# A nanobody against a YgiT-type zinc finger domain protein

The target is a YgiT-type zinc finger domain protein from Pseudomonadota.

Target sequence: MQKCEICGGREFRQEEVDDVFRVGSRYVLVEHIPATVCVQCGERSFDAATAESLRKRLNEGEQRSARKVELEVFAY

Starting nanobody, numbered sequentially along the chain: QVQLVESGGGLVQAGGSLRLSCAASGSFFVFGTVGWYRQAPGKERELVAAISSDGDTKYADSVKGRFTISRDNAKNTVYLQMNSLKPEDTAVYYCNFELDILSVRRGGPTNYWGKGTPVTVSS

Structure prediction before any mutation:
Amino acid sequence: MQKCEICGGREFRQEEVDDVFRVGSRYVLVEHIPATVCVQCGERSFDAATAESLRKRLNEGEQRSARKVELEVFAY
Amino acid sequence: QVQLVESGGGLVQAGGSLRLSCAASGSFFVFGTVGWYRQAPGKERELVAAISSDGDTKYADSVKGRFTISRDNAKNTVYLQMNSLKPEDTAVYYCNFELDILSVRRGGPTNYWGKGTPVTVSS
């Protein structure tokens, strides 16, 4: 039986998640990532194929067809 | 989230070969640079070889042409093939992992070290 590596929970759900990745000086939003999510603590994990696809796409640099979004930046 | 286990060390005669492995756990292994470092008694730990998440490699001058680093992302493993070993290669070899691609939602360390695997090269 699979256990969550963070909290030890044994219940998981499969869902698509969004995440922001920092690669060098770039921030990249990736939407609809297939993930396994721990029901107890919300920890996300990606299977090997998903992680490899993310690695390849994120290391390719700027995507010509990617849409852009604006983020507010506050200095604290 | 990332645990590193080195293996493949041991005793070998000069001119021989060893293959070190660094096996990692966790879904983020492919997002980082893996490096092999070594430390001989009384000396500072030094970089031997590294391979980035993008596959770029880097070698210390003292091992170029003799050592080859490679990675198998399907097995979450990085290898160091050490050929033409010399007594001066004797050291404890450590695996290091440093994230290159960081999820902003992820907390925790971005740098991890293994416990090391000893290599002895006899004359």
């Amino acid at each position: 039986m699979q256990k969550c590596e963070i909290c030890g929970g044994r219940e998981f759900r499969q869902e698509e998640v969004d995440d922001v990745f920092r690669v060098g000086s770039r921030y990249v939003l990736v939407e609809h990532i297939p993930a396994t999510v721990c029901v107890q603590c919300g920890e996300r994990s990606f299977d090997a194929a998903t992680a490899e696809s993310l690695r390849k796409r994120l290391n390719e640099g700027e995507q010509r067809s990617a849409r852009k979004v604006e983020l507010e930046v506050f200095a604290y | 989230q990332v645990q590193l286990v080195e293996s493949g060390g041991g005793l070998v005669q000069a001119g021989g070969s060893l293959r070190l492995s660094c096996a990692a756990s966790g879904s983020f292994f492919v997002f980082g640079t893996v490096g092999w470092y070594r430390q001989a008694p009384g000396k500072e730990r030094e970089l031997v070889a590294a391979i980035s998440s993008d596959g770029d490699t880097k070698y210390a001058d003292s091992v170029k042409g003799r050592f080859t680093i490679s990675r198998d992302n399907a097995k979450n493993t990085v290898y160091l093939q050490m050929n033409s070993l010399k007594p001066e290669d004797t050291a404890v070899y450590y695996c290091n992992f440093e994230l290159d691609i960081l999820s902003v939602r992820r907390g925790g360390p971005t740098n991890y070290w293994g416990k090391g695997t000893p290599v002895t090269v006899s004359s």

All structures here are computed, so read every effect on binding as a prediction rather than a measurement.

## The CDRs across the target's strands and helix

Step 1 combines D54E in CDR2 with S103F in CDR3, and the pair comes out behind the starting design in the prediction. In that first baseline, binder Asp54 rests against target Asn59, while binder Ser103 hydrogen-bonds to target Asp19 and lies against Phe21. The mutant has no reliable placement on the target. A phenyl ring may crowd the space that serine fits, but either mutation could be responsible.

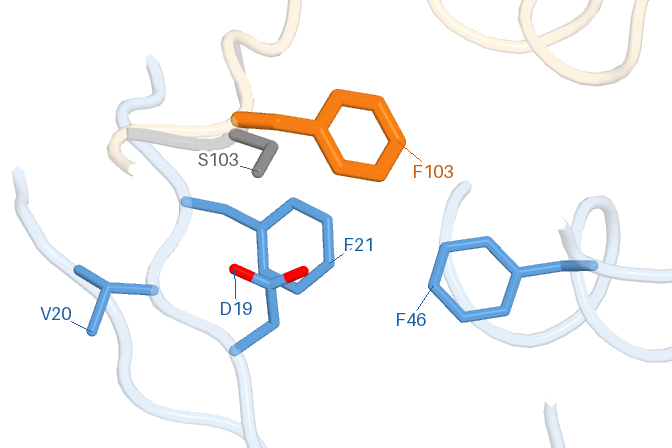
S103F near target Asp19, Val20, Phe21 and Phe46, with the old side chain gray, the new one orange and target residues blue. These views use one predicted model apiece and draw its polar contacts as dashes; the text follows the consensus of the predictions, so the two can differ.

Step 2 makes S27W in CDR1, and predicted binding is improved. Serine touches only target Phe46, whereas tryptophan spreads across Ser45, Phe46 and Ala51. Binder Phe31 also reaches target Phe21, although binder Val104 loses touch with target Tyr27. The broad indole ring probably covers nonpolar surface that serine leaves exposed. This design becomes the baseline.

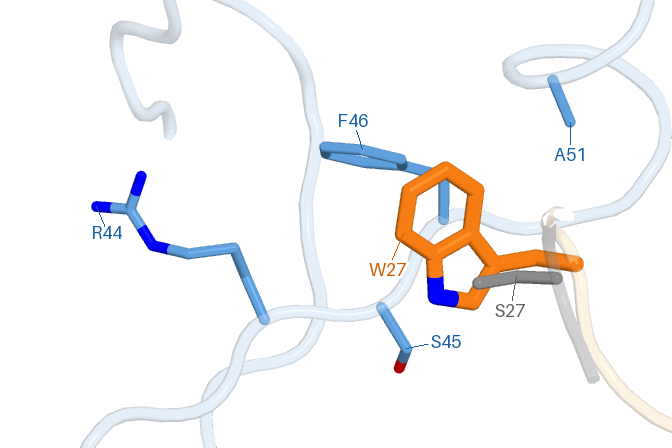
S27W beside target Arg44, Ser45, Phe46 and Ala51.

In step 3, S53T and I101M together score below the baseline. In CDR2, Thr53 keeps serine's hydrogen bonds to target Arg55 and Asn59 and adds a backbone bond to Asn59. In CDR3, Ile101 sits among target Phe21, Val23, Arg55 and Leu58; methionine gives up Phe21 and reaches Asn59 instead. Trading an aromatic partner for a polar one could explain the decline, though the mutations are not separated.

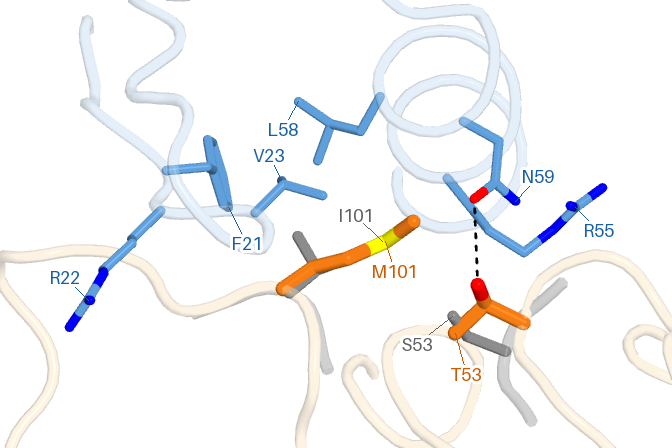
I101M and S53T with target Phe21, Val23, Arg55, Leu58 and Asn59.

## CDR3 along the target's strand

With L102F in step 4, predicted binding is essentially unchanged. Binder residue 102 pairs with target Arg22 through backbone hydrogen bonding, as neighboring strands do in a sheet. Phenylalanine preserves this and also leans on Arg22, to no evident benefit. The backbone seems to do the work here, and the baseline keeps leucine.

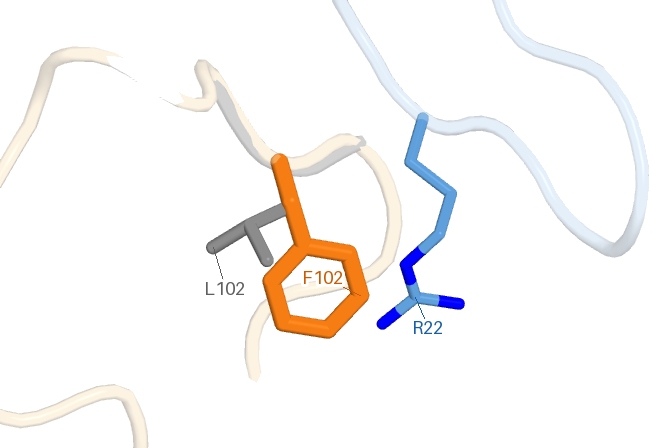
L102F next to target Arg22.

Step 5 tries S103V, which scores level with the baseline. Valine still lies against target Phe21 but has no hydroxyl to offer Asp19. Meanwhile, binder Arg105 forms a salt bridge with Asp19, and binder Val104 picks up target Phe21 and Tyr27. These gains may offset the missing hydrogen bond. Ser103 stays.

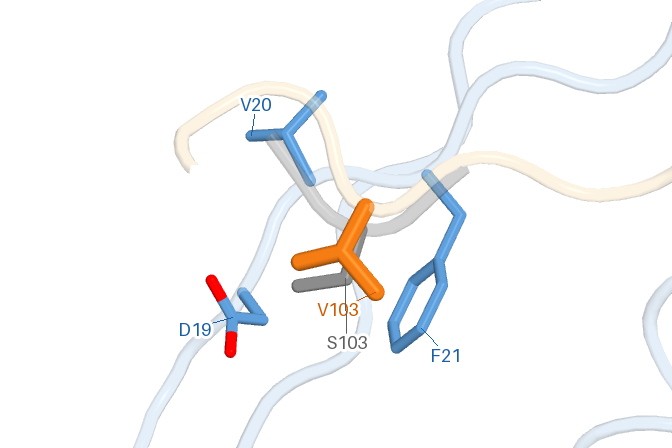
S103V with target Asp19, Val20 and Phe21.

Step 6 pairs S53E with I101L, and the design is far less likely to bind, by the model. No dependable complex emerges to inspect. Glutamate puts a long, charged side chain where a small hydroxyl bonds to target Asn59, and leucine moves the branch point of the side chain that fits between target Phe21 and Leu58. Either could disturb the fit.

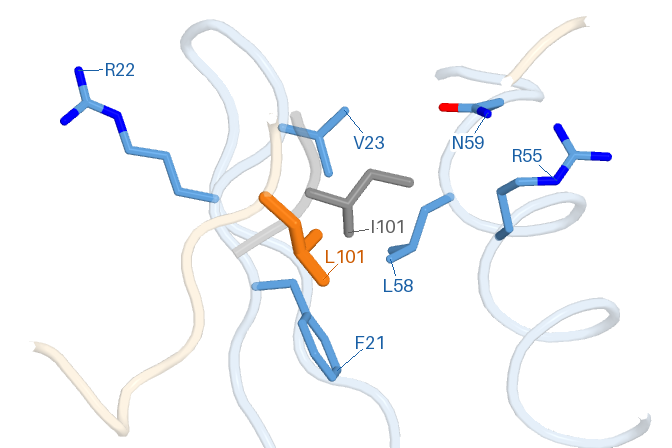
I101L among target Phe21, Val23, Arg55, Leu58 and Asn59.

## CDR1 against the helix

Step 7 introduces V30K and L102Y, which come out behind in the prediction. Binder Val30 nestles against Ala51 and Arg55 on the target's helix; lysine keeps Ala51 but exchanges Arg55 for Glu52, without forming a salt bridge. Tyr102 makes the same contacts with target Arg22 as the neutral phenylalanine of step 4. That casts suspicion on lysine, whose charge may sit poorly near Arg55, but does not isolate it.

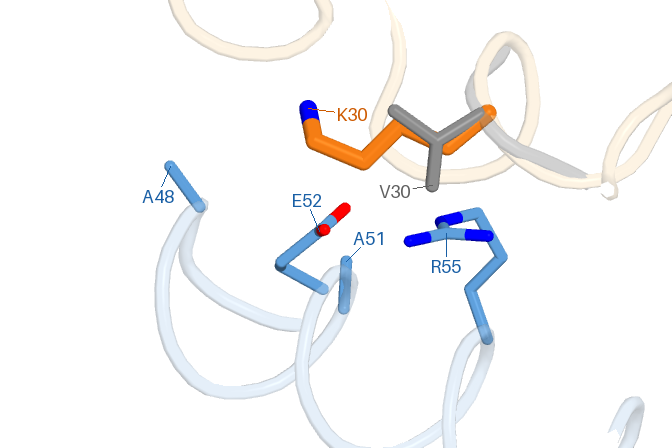
V30K with target Ala48, Ala51, Glu52 and Arg55.

The mutations of step 8, F31L and D100S, give a design that is inferior by the score. Binder Phe31 spans target Phe21, Leu54 and Arg55, while the smaller leucine retains only Arg55. Binder Ile101 also loses Arg55. Residue 100 in CDR3 only grazes target residues Arg22 to Gly24, as either aspartate or serine, so the lost ring is the likelier cause.

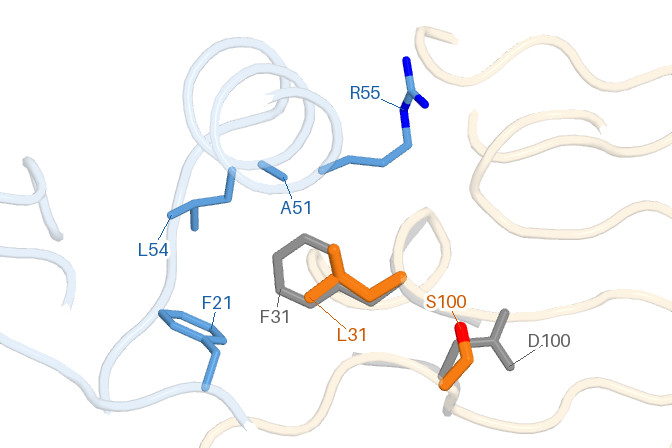
F31L and D100S, shown with target Phe21, Ala51, Leu54 and Arg55.

Step 9 joins F31E to R105K, and predicted binding is sharply reduced. The model cannot settle on a binding position. Glutamate replaces a ring that lies on hydrophobic target residues, where a charge is probably costly. Lysine is a milder change, retaining the positive charge that binder Arg105 holds near target Asp19 and Arg44, but its share of the loss is unknown.

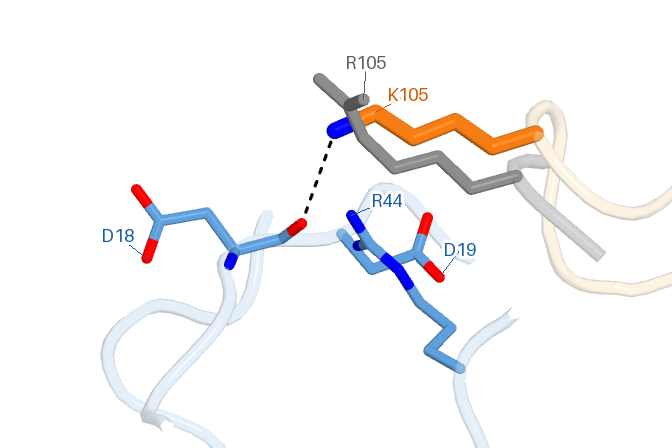
R105K near target Asp18, Asp19 and Arg44.

## Around target Phe21 and Phe46

I101Y, alone in step 10, scores far below the baseline. Isoleucine fits between Phe21 and Val23 on the target's strand and Arg55 and Leu58 on its helix. With tyrosine there is no trustworthy docked arrangement, which suggests that this space cannot take a large ring with a polar tip.

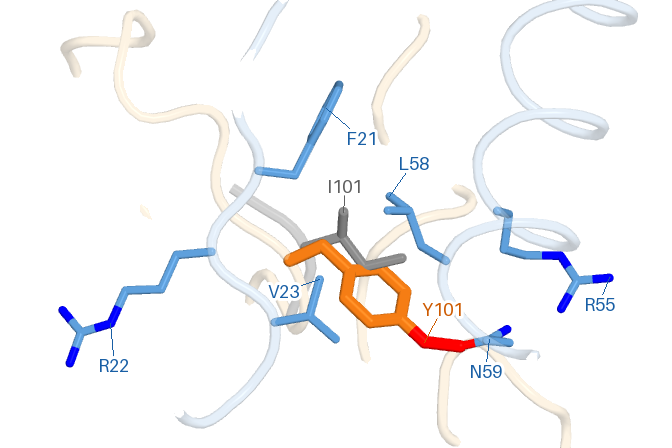
I101Y amid target Phe21, Val23, Arg55, Leu58 and Asn59.

Step 11 places I101N at the same site and falls far behind in the prediction. Asparagine hydrogen-bonds to the backbone of target Arg22 but makes none of isoleucine's nonpolar contacts. The nanobody shifts: its Phe31 leaves target Phe21, and its Ser53 loses a hydrogen bond to Asn59. New bonds from binder Asp54 and Ser103 apparently cannot replace the hydrophobic anchor.

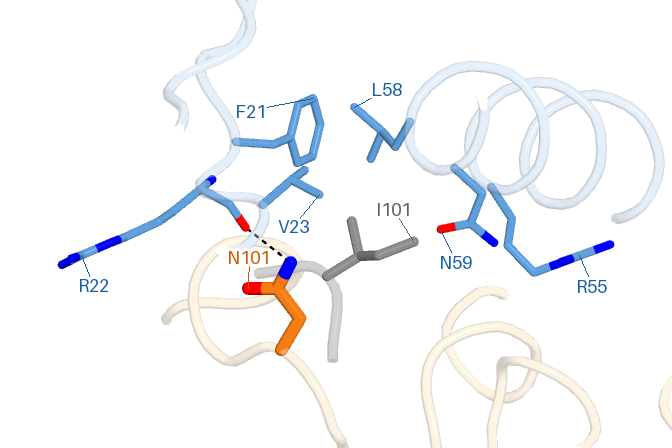
I101N with target Phe21, Arg22, Val23, Arg55, Leu58 and Asn59.

After W27E and D100M in step 12, the design is much less likely to bind, by the model. Glu27 touches target Ser45 and hydrogen-bonds to the Phe46 backbone, but lacks tryptophan's packing on Phe46 and Ala51. Met100 remains as peripheral as aspartate. Binder Asp54 gains a salt bridge with target Arg55, while binder Ser53 and framework Asn73 lose hydrogen bonds to Arg55 and Glu52, respectively. Given step 2, removing the indole probably matters most.

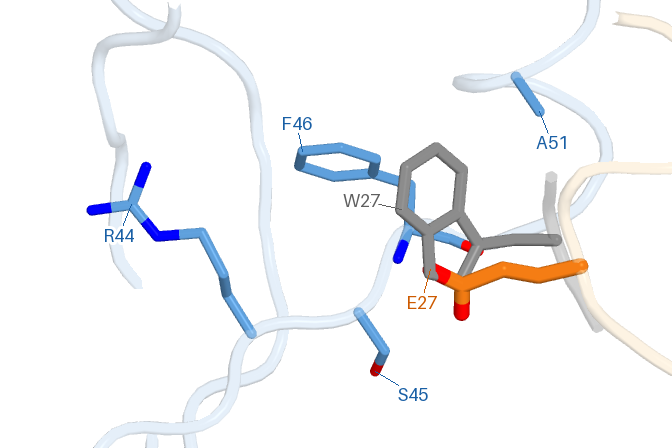
W27E beside target Arg44, Ser45, Phe46 and Ala51.

Step 13 makes I101V and G107T, both in CDR3, and predicted binding is greatly reduced. The placement on the target becomes uncertain. Valine is one carbon shorter than isoleucine and may underfill the space near target Phe21. Threonine may restrict the loop where binder Gly107 makes a backbone hydrogen bond to target Glu43. The two effects cannot be told apart.

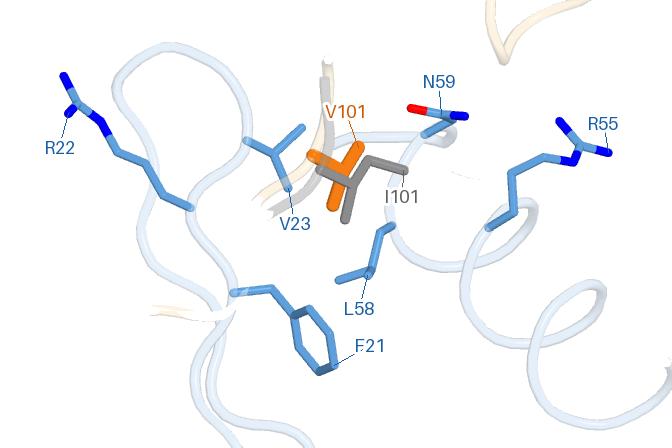
I101V among target Phe21, Val23, Arg55, Leu58 and Asn59.

## CDR3 from target Arg22 to Glu43

Step 14 tests R106I, which is inferior by the score. Binder Arg106 only brushes target Glu43, and isoleucine makes no lasting contact at all. So small a contact change explains little, but a positive charge near this acidic residue may help even at a distance.

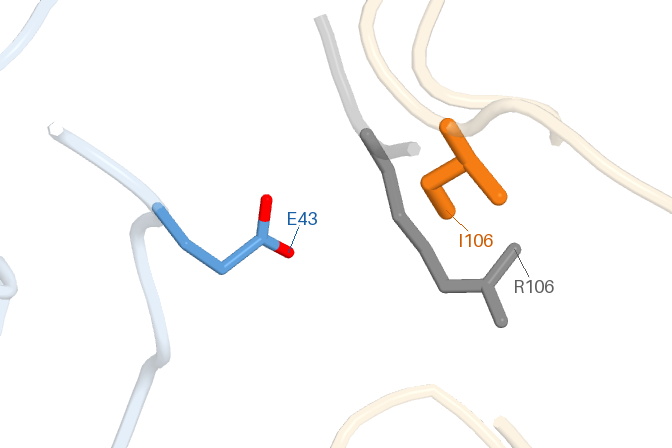
R106I near target Glu43.

In step 15, S53L with V104Q scores below the baseline. Leu53 keeps the backbone bond to target Arg55 and lies against Arg55 and Asn59, but loses serine's hydrogen bond to Asn59, which binder Asp54 now bonds to instead. Gln104 preserves backbone pairing and packing with target Val20 and adds Tyr27. The contacts give no clear cause; the missing hydroxyl or a polar amide on a nonpolar surface may be the cost.

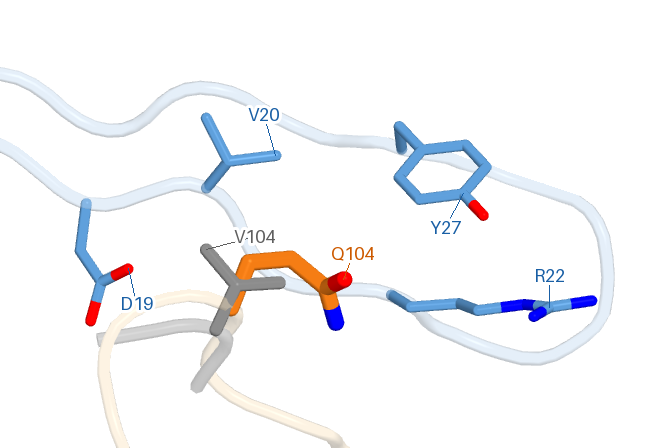
V104Q with target Asp19, Val20, Arg22 and Tyr27.

Step 16 combines L102V with G107K, and the pair comes out ahead in the prediction. Val102 maintains the backbone pairing with target Arg22. Lys107 gives up glycine's backbone bond to target Glu43 and only skims Cys41 and Glu43, while binder Val104 regains target Tyr27. These contacts hardly explain the gain. Valine's preference for strands or lysine's attraction to Glu43 could contribute, and both mutations enter the baseline.

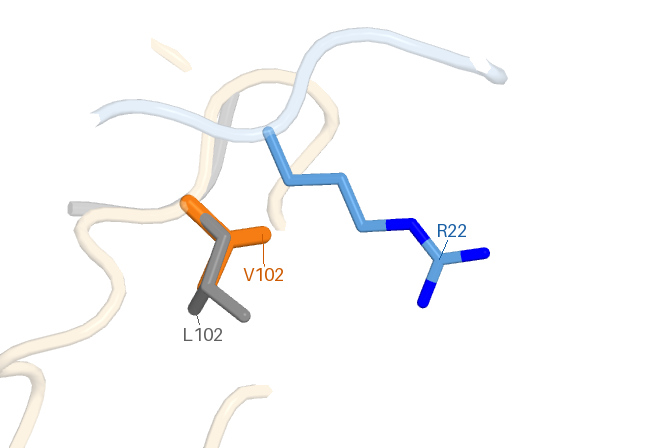
L102V next to target Arg22.

Step 17 applies W27S and K107G, restoring two starting residues, and is far inferior by the score. Ser27 makes only glancing contact where tryptophan covers target Ser45 and Phe46, and Gly107 has no stable partner. Binder Phe31 loses target Phe21, and new contacts from binder Ser53 and Asp54 to Arg55 do not compensate. This fits the value of tryptophan in step 2, though lysine's share stays unresolved.

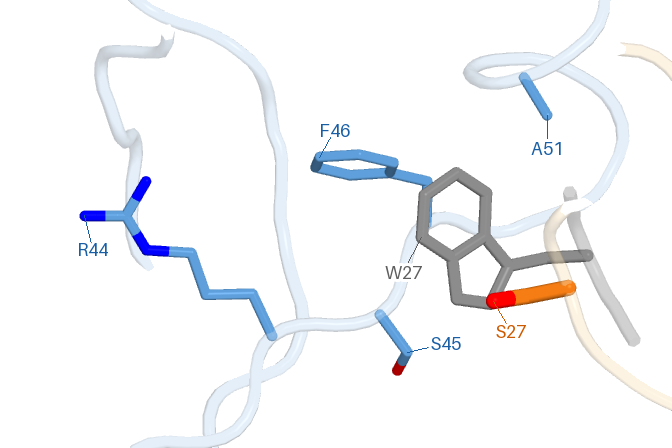
W27S beside target Arg44, Ser45, Phe46 and Ala51.

Step 18 brings in D54S and R105Y, and predicted binding is improved. Binder Arg105 lies against target Asp19 but also close to the like-charged Arg44; tyrosine keeps the Asp19 contact and plausibly relieves that repulsion. Ser54 rests on target Asn59 just as aspartate does. Binder Arg106 now forms a salt bridge with Glu43, and binder Ser53 adds packing on Arg55 and a backbone bond to Asn59. Both mutations are kept, with neither credited alone.

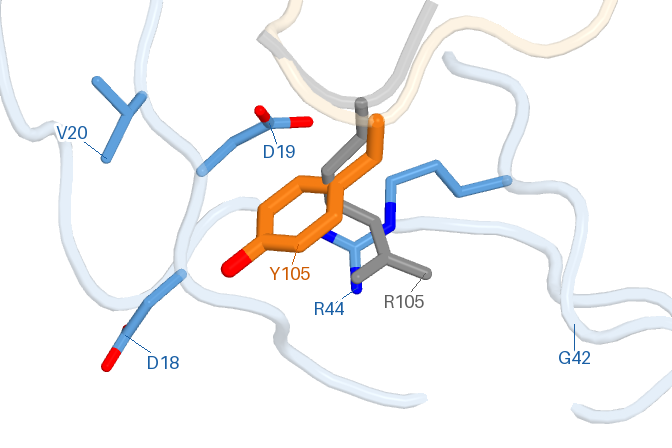
R105Y with target Asp18, Asp19, Val20, Gly42 and Arg44.

## The interface as a whole

The design from step 18 is the best overall, carrying S27W, D54S, L102V, R105Y and G107K. It scores far above the starting nanobody, and its interface is modeled with confidence.

Final sequence: QVQLVESGGGLVQAGGSLRLSCAASGWFFVFGTVGWYRQAPGKERELVAAISSSGDTKYADSVKGRFTISRDNAKNTVYLQMNSLKPEDTAVYYCNFELDIVSVYRKGPTNYWGKGTPVTVSS

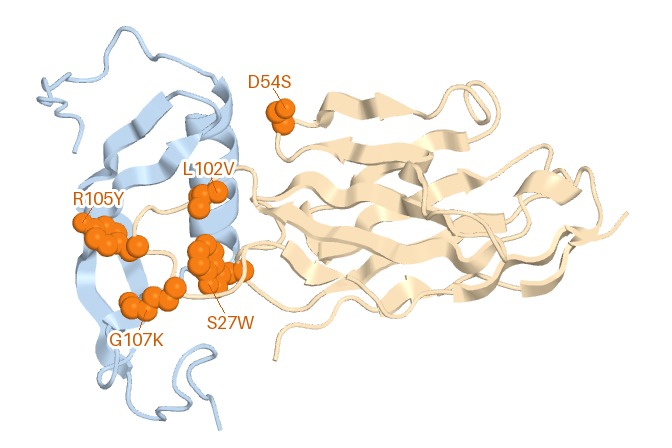
The final complex, with the target pale blue, the binder pale orange and side chains that differ from the start as orange spheres.

The predictions favor a binder that covers the target's hydrophobic surface with well-fitted side chains. Ile101 belongs among target Phe21, Val23, Arg55 and Leu58, and every design that replaces it does worse. CDR1 contributes a large aromatic Trp27 over target Ser45 and Phe46, an aromatic Phe31 between Phe21 and the helix, and a compact Val30 against Ala51 and Arg55.

Along the target's strand, the model favors backbone pairing of binder residues 102 and 104 with Arg22 and Val20. Position 102 tolerates different hydrophobic side chains, 103 accepts serine or valine, and 104 remains valine. Polar contacts complete the surface: small serines at binder positions 53 and 54 meet target Asn59, and framework Asn73 bonds to Glu52. Uncharged Tyr105 lies on Asp19, and in the final model both Arg106 and Lys107 form salt bridges with Glu43.

The predictions argue against a bulky ring or a polar side chain at binder position 101, and against removing the positive charge at 106. More tentatively, since the evidence comes from paired mutations, they discourage shrinking Phe31, enlarging Ser53, placing charges at 27, 30 or 31, and keeping a positive residue beside target Arg44.